Side-chain swaps in an antibody Fv directed at a Brevundimonas ArsR family regulator

The target was an ArsR family transcriptional regulator from an unclassified Brevundimonas, possibly a single domain of the protein. The site spanned helices, strands and adjoining loops, and presented basic side chains alongside polar and hydrophobic ones.

Target sequence: MDQDAAITAFGALATPSRVDILRLLATQAPPEGLKSGEIARRLNVQQNTLSTQLMMLSHARLVLHRREGRSIFYRLDRENLRALADFILVDCGGGSVEAKRRRAA

Starting Fv: VH: QVQLVQSGAEVKKPGASVKVSCKASGYTFTDYNIHWVRQAPGQGLEWMGTIHPEEDFINYAQKFQGRVSMTRDTSTSTVYMELSSLRYEDTAVYYCARQDPGDDDEYDDSLFARLEYWGQGTLVTVSS VL: QSVLTQPASVSGSPGQSITISCTGTSSDFEDDYVVSWYQQHPGKAPKLMIYEDDERPSGVSSRFSGSKSGNTASLTISGLQAEDEADYYCFSEGSDFTYVFGGGTKLTVL

All structures and binding outcomes were computed, and none was measured in an assay. Numbering is sequential along each chain, and residues without a heavy-chain or light-chain label belong to the target. Each round modified, and was compared with, the best design so far, termed the reference.

Round 1. Heavy-chain S110K replaced a CDR-H3 serine that only grazed target Ser51, Met55, Ile72 and Tyr74. The variant's predicted binding paralleled that of the reference, which was retained. The lysine merely brushed Tyr74, and heavy-chain Glu106 lost its backbone hydrogen bond to Ser71. One marginal contributor had apparently replaced another.

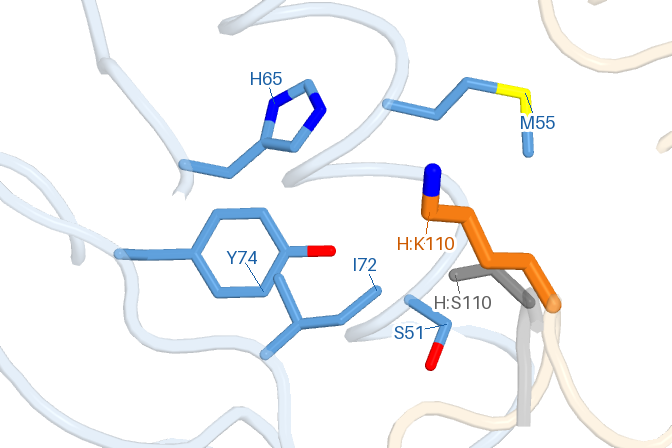
Heavy-chain S110K near target Ser51, Met55, Ile72 and Tyr74, with the old side chain gray, the new one orange and target residues blue. The close-ups each come from a single predicted structure, whose polar contacts are dashed; a bond that most other predictions lack is treated as absent in the text.

Round 2. Heavy-chain S110Y placed a ring at the same lightly engaged position. With tyrosine introduced, the modelled complex was tighter, and it became the reference. The ring packed against Ser51, probably filling space that serine left open. Heavy-chain Glu54 gained a hydrogen bond to Thr49, while heavy-chain Asn33 and Asp105 lost their links to Thr52 and Arg41, respectively.

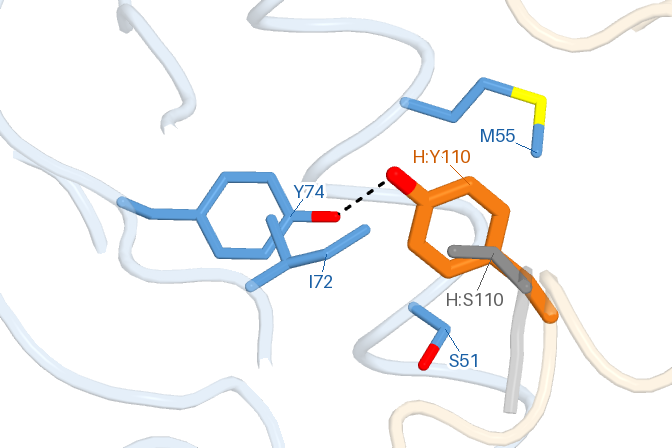
Heavy-chain S110Y beside target Ser51, Met55, Ile72 and Tyr74.

Round 3. Heavy-chain D109G removed a CDR-H3 side chain that skimmed Gln47, Asn48 and Ser51. This binder was predicted to grip about as well as the reference and was not adopted. Glycine barely reached Qln47's neighborhood, suggesting that the equally loose aspartate had contributed little.

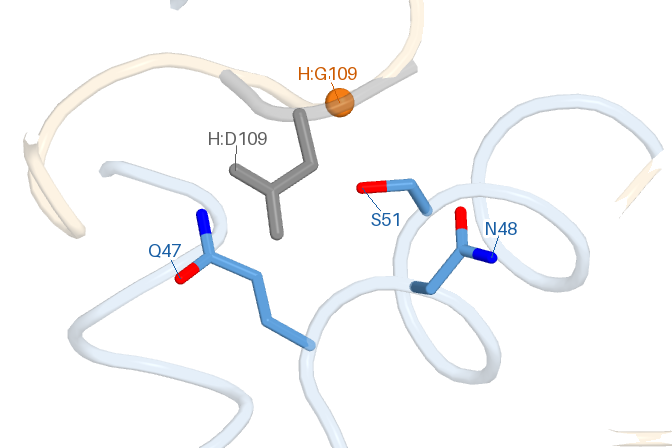
Heavy-chain D109G beside target Gln47, Asn48 and Ser51.

Round 4. Heavy-chain H52P replaced a CDR-H2 histidine that hydrogen-bonded to Thr52 and lay against Thr52 and Met55. Computed binding matched that of the reference, which stayed in place. Proline kept only the Thr52 packing, and neighboring hydrogen bonds to Thr49 and Gln53 disappeared. A restored salt bridge between heavy-chain Asp105 and Arg41 may have compensated.

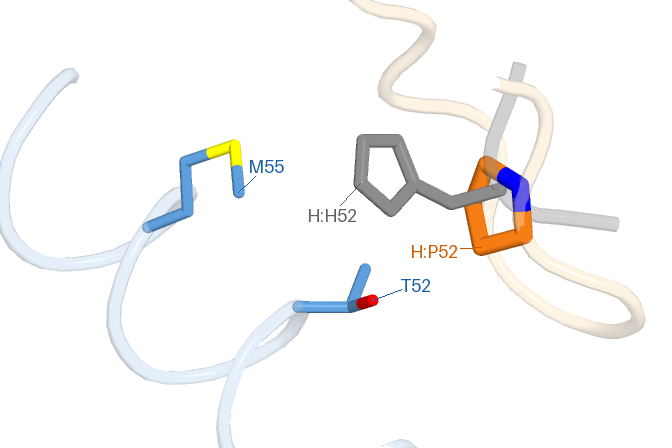
Heavy-chain H52P beside target Thr52 and Met55.

Round 5. Heavy-chain Y107K exchanged a CDR-H3 ring resting on Arg70 for lysine. The predicted complex was weaker, and the swap was discarded. The lysine sat close to Arg70 and the pose shifted, plausibly because like-charge repulsion had replaced favorable packing between a ring and an arginine.

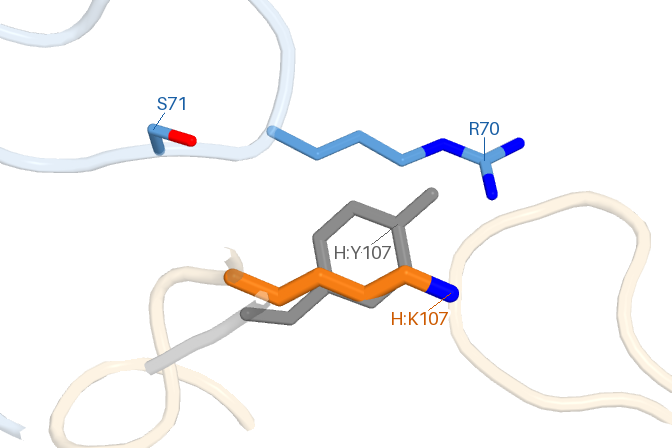
Heavy-chain Y107K beside target Arg70 and Ser71.

Round 6. Heavy-chain D109Y enlarged the residue that skimmed Gln47, Asn48 and Ser51. With this swap, the binder was expected to grip better, and it became the reference. Tyrosine packed on Asn48, while heavy-chain Phe57, Asp105 and Leu111 gained contacts with Thr52, Gln47 and Arg70, respectively. Since glycine had changed little, the benefit probably came from adding the ring rather than removing the charge.

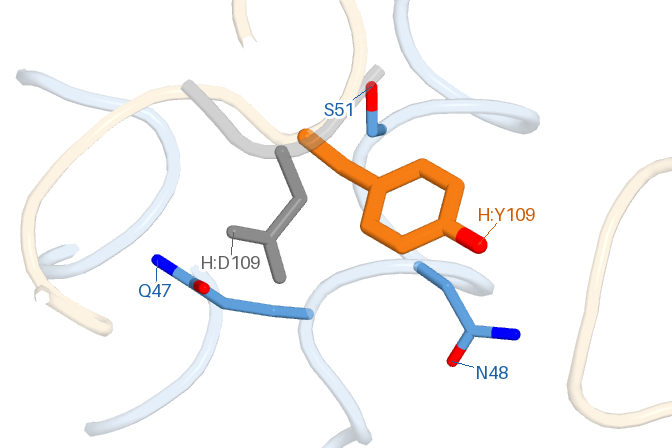
Heavy-chain D109Y beside target Gln47, Asn48 and Ser51.

Round 7. Heavy-chain F57M replaced a CDR-H2 phenylalanine seated on Thr52, Met55 and Met56. The variant underperformed the reference in predicted binding and was dropped. Methionine still met Met55 and Met56 but not Thr52, and hydrogen bonds to Gln53 and Ser51 were lost elsewhere, although others formed. A flexible chain probably covered this helical patch less well than a flat ring.

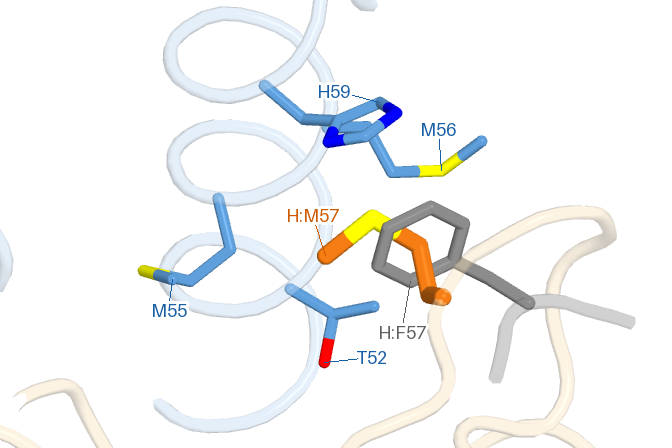
Heavy-chain F57M beside target Thr52, Met55, Met56 and His59.

Round 8. Heavy-chain E55N and F57P were combined with light-chain F97I. The glutamate had paired with Arg18 and contacted Thr52, Gln53 and Met56. The heavy-chain ring had covered Thr52, Met55 and Met56, and the light-chain ring Met55, Ser58 and His65. The modelled complex was weaker and was not kept. In a shifted pose, asparagine touched only Met56, isoleucine only Met55, and proline grazed His59. Losing the salt bridge and aromatic packing probably mattered, but the individual effects were inseparable.

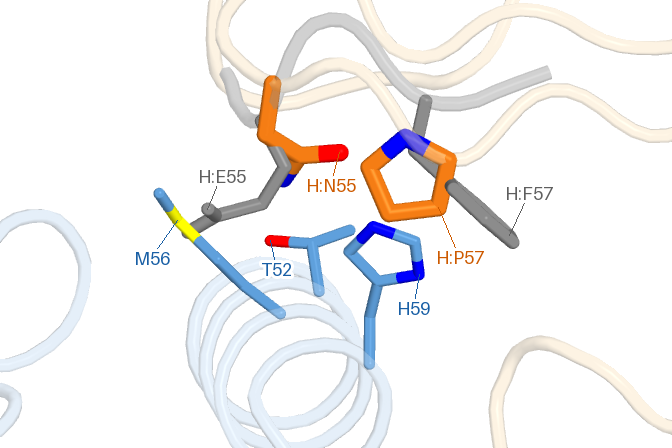
Heavy-chain E55N and F57P near target Thr52, Met56 and His59, with the old binder superimposed on the new pose.

Round 9. Light-chain E93N neutralized a CDR-L3 glutamate that formed a salt bridge with Arg67. This binder was predicted to grip worse, so the reference stood. The shorter asparagine scarcely reached Arg67 and nothing else changed, implicating the lost ion pair.

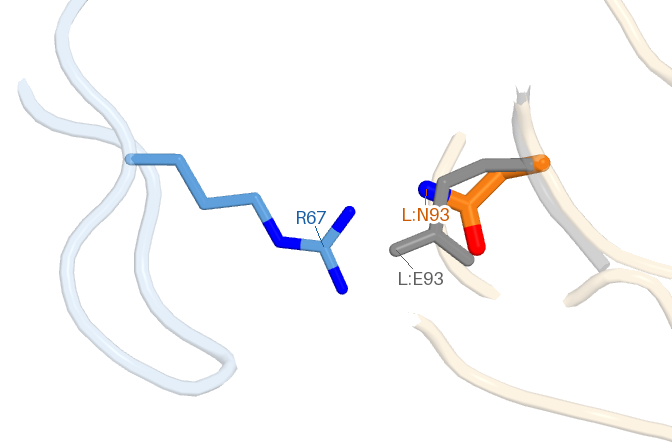
Light-chain E93N beside target Arg67.

Round 10. Heavy-chain H52L and D105T accompanied light-chain F97N. The histidine had engaged Thr52 and Met55, the aspartate's backbone had bonded to Gln47, and the phenylalanine had contacted Met55, Ser58 and His65. Predicted binding fell short of the reference, and the swaps were discarded. Leucine only brushed the histidine's partners, threonine preserved the backbone bond, and asparagine retained only Met55. Thinner packing along the helix was a plausible cause, though no swap was isolated.

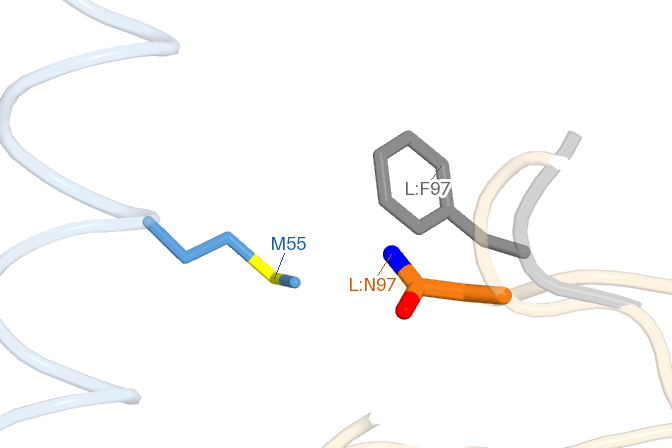
Light-chain F97N beside target Met55, with the old binder superimposed on the new pose.

Round 11. Heavy-chain E106D, Y107H and F112V were introduced together in CDR-H3. The glutamate had paired with Lys35, the tyrosine had rested on Arg70, and the phenylalanine had no stable target contact. The computed complex was tighter, and all were carried into the new reference. Aspartate packed on Lys35, paired with Arg41 and bonded to Ser71 through its backbone. Histidine stayed on Arg70, valine made no steady contact, and heavy-chain Tyr110 gained packing and a hydrogen bond at Thr52. The loop may have seated better, but no single swap could be credited.

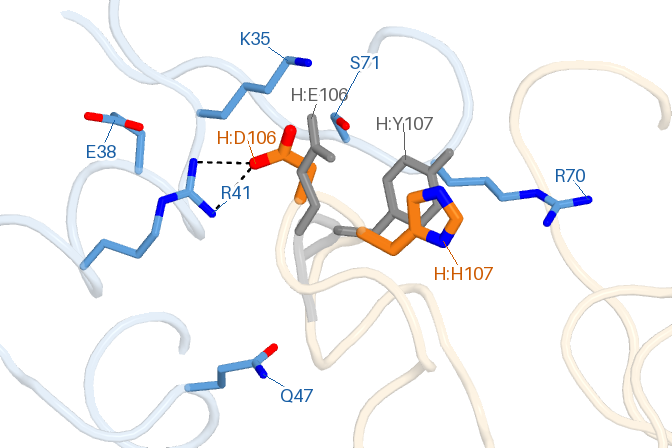
Heavy-chain E106D and Y107H among target Lys35, Arg41, Gln47, Arg70 and Ser71.

Round 12. Heavy-chain Y110K was combined with light-chain D31Q and D53L. The tyrosine had engaged Ser51, Thr52 and Met55. Light-chain Asp31 had no stable contact, whereas light-chain Asp53 paired with Arg70. This binder was predicted to grip far worse and was rejected. The pose shifted, with lysine lying against Ile72, glutamine grazing Arg67 and leucine making no lasting contact. Losing both the ring and the salt bridge was the likely cause, in unknown proportions.

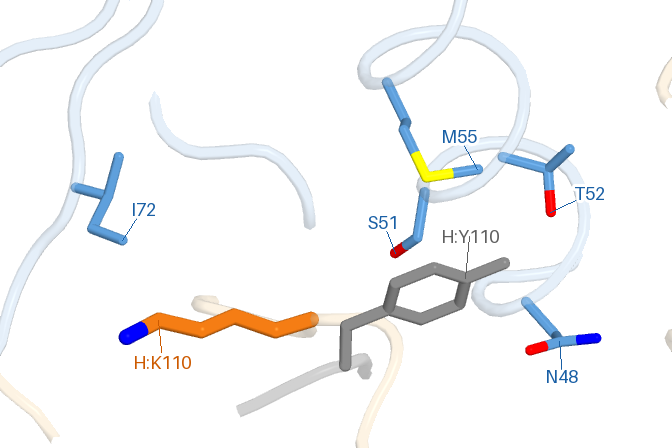
Heavy-chain Y110K among target Asn48, Ser51, Thr52, Met55 and Ile72.

Round 13. Heavy-chain E54G removed a CDR-H2 glutamate that by then had no steady target contact. The variant outperformed the reference in predicted binding and replaced it. Glycine made no lasting contact either, but heavy-chain Glu55 gained packing on Gln53, and heavy-chain Pro101 on Asn48. The effect seemed indirect, perhaps reflecting greater backbone freedom.

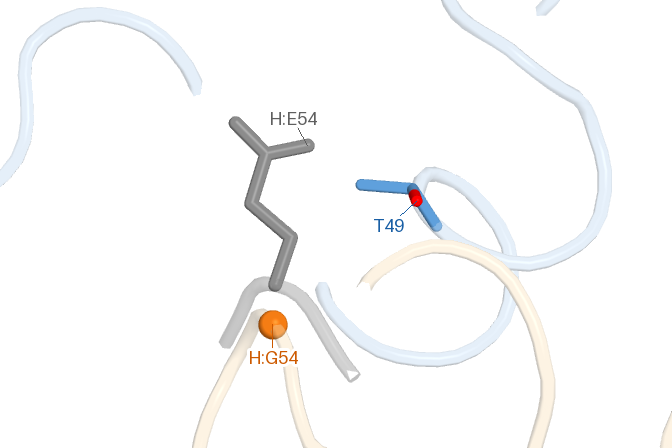
Heavy-chain E54G near target Thr49.

Round 14. Heavy-chain D31N, D106E and Y109D were applied together. At these positions, the first aspartate had contacted Gln46 and Asn48, the second Lys35, Arg41 and Ser71, and the tyrosine Asn48. The modelled complex was far weaker, and the reference was retained. Asparagine kept Gln46 and moved its backbone bond to Thr49. Glutamate held only the backbone bond to Ser71, while the new aspartate engaged Gln47, Asn48 and Ser51. Heavy-chain Asp108 lost hydrogen bonds to Ser36 and Arg70. The missing salt bridges and ring may have outweighed the new polar contacts, although the swaps were confounded.

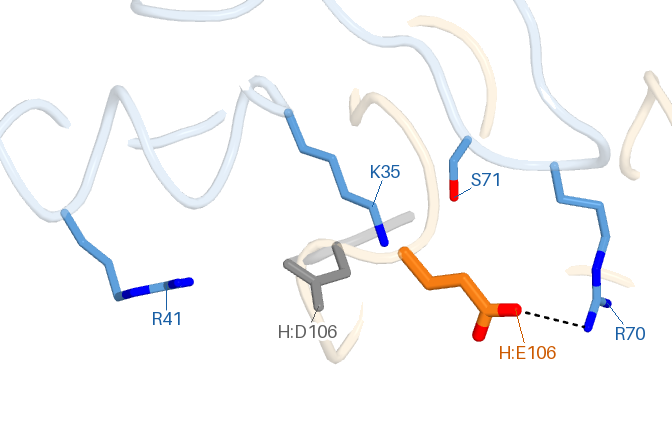
Heavy-chain D106E among target Lys35, Arg41, Arg70 and Ser71.

Round 15. Heavy-chain Y32F removed the hydroxyl from a CDR-H1 ring at the fringe of Asn48. This binder was expected to grip about the same and was not adopted. Phenylalanine touched Asn48 just as lightly, suggesting that the hydroxyl was dispensable.

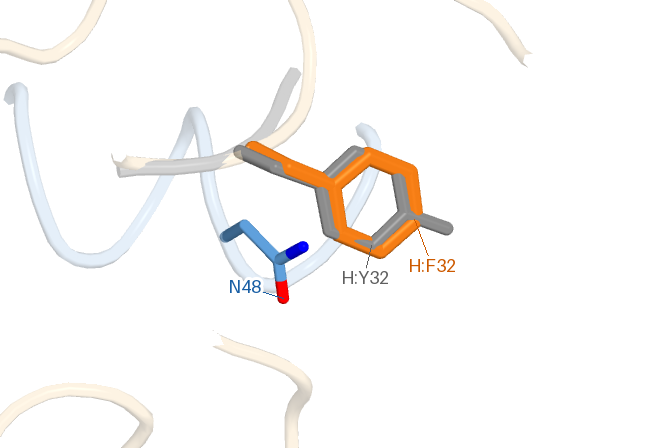
Heavy-chain Y32F beside target Asn48.

The best design was that of round 13, carrying heavy-chain E54G, E106D, Y107H, D109Y, S110Y and F112V with an unchanged light chain. Its interface was confidently modelled, and its predicted binding far surpassed that of the starting Fv.

Final Fv: VH: QVQLVQSGAEVKKPGASVKVSCKASGYTFTDYNIHWVRQAPGQGLEWMGTIHPGEDFINYAQKFQGRVSMTRDTSTSTVYMELSSLRYEDTAVYYCARQDPGDDDDHDYYLVARLEYWGQGTLVTVSS VL: QSVLTQPASVSGSPGQSITISCTGTSSDFEDDYVVSWYQQHPGKAPKLMIYEDDERPSGVSSRFSGSKSGNTASLTISGLQAEDEADYYCFSEGSDFTYVFGGGTKLTVL

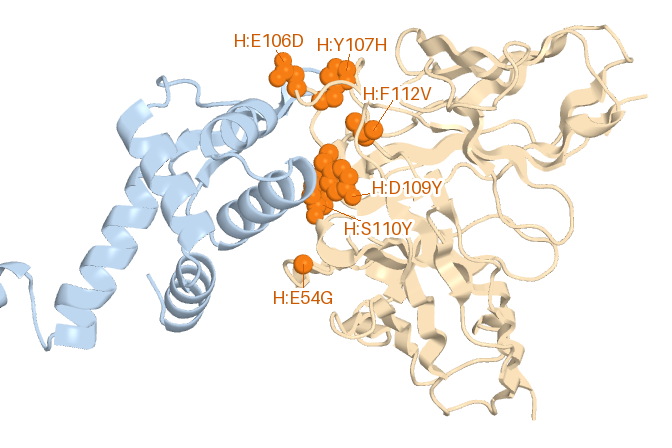
The final complex, with the target pale blue, the binder pale orange and side chains that differ from the start as orange spheres.

Overall, the predictions favored acidic partners for the target's basic residues. Heavy-chain Glu55 met Arg18, heavy-chain Asp105 and Asp106 served the Lys35 and Arg41 patch, light-chain Glu52 and Asp53 met Arg70, and light-chain Glu93 met Arg67. Only the last pairing was tested alone. Heavy-chain Asp108 and Leu111, never varied, supplied hydrogen bonding and packing around Ser36, Arg70 and Ile72.

Along the helical face from Asn48 to Met56, the predictions favored aromatic rings, particularly tyrosine at heavy-chain 109 and 110 and phenylalanine at heavy-chain 57. Light-chain Phe97 extended this cover, although it was changed only in combinations. Tyrosine or histidine at heavy-chain 107 suited Arg70, glycine was preferred to glutamate at heavy-chain 54, and heavy-chain 32 and 52 tolerated the single swaps tried. The predictions argued against placing a positive charge beside Arg70, neutralizing salt-bridging acids, or trading well-seated rings for smaller or more flexible side chains.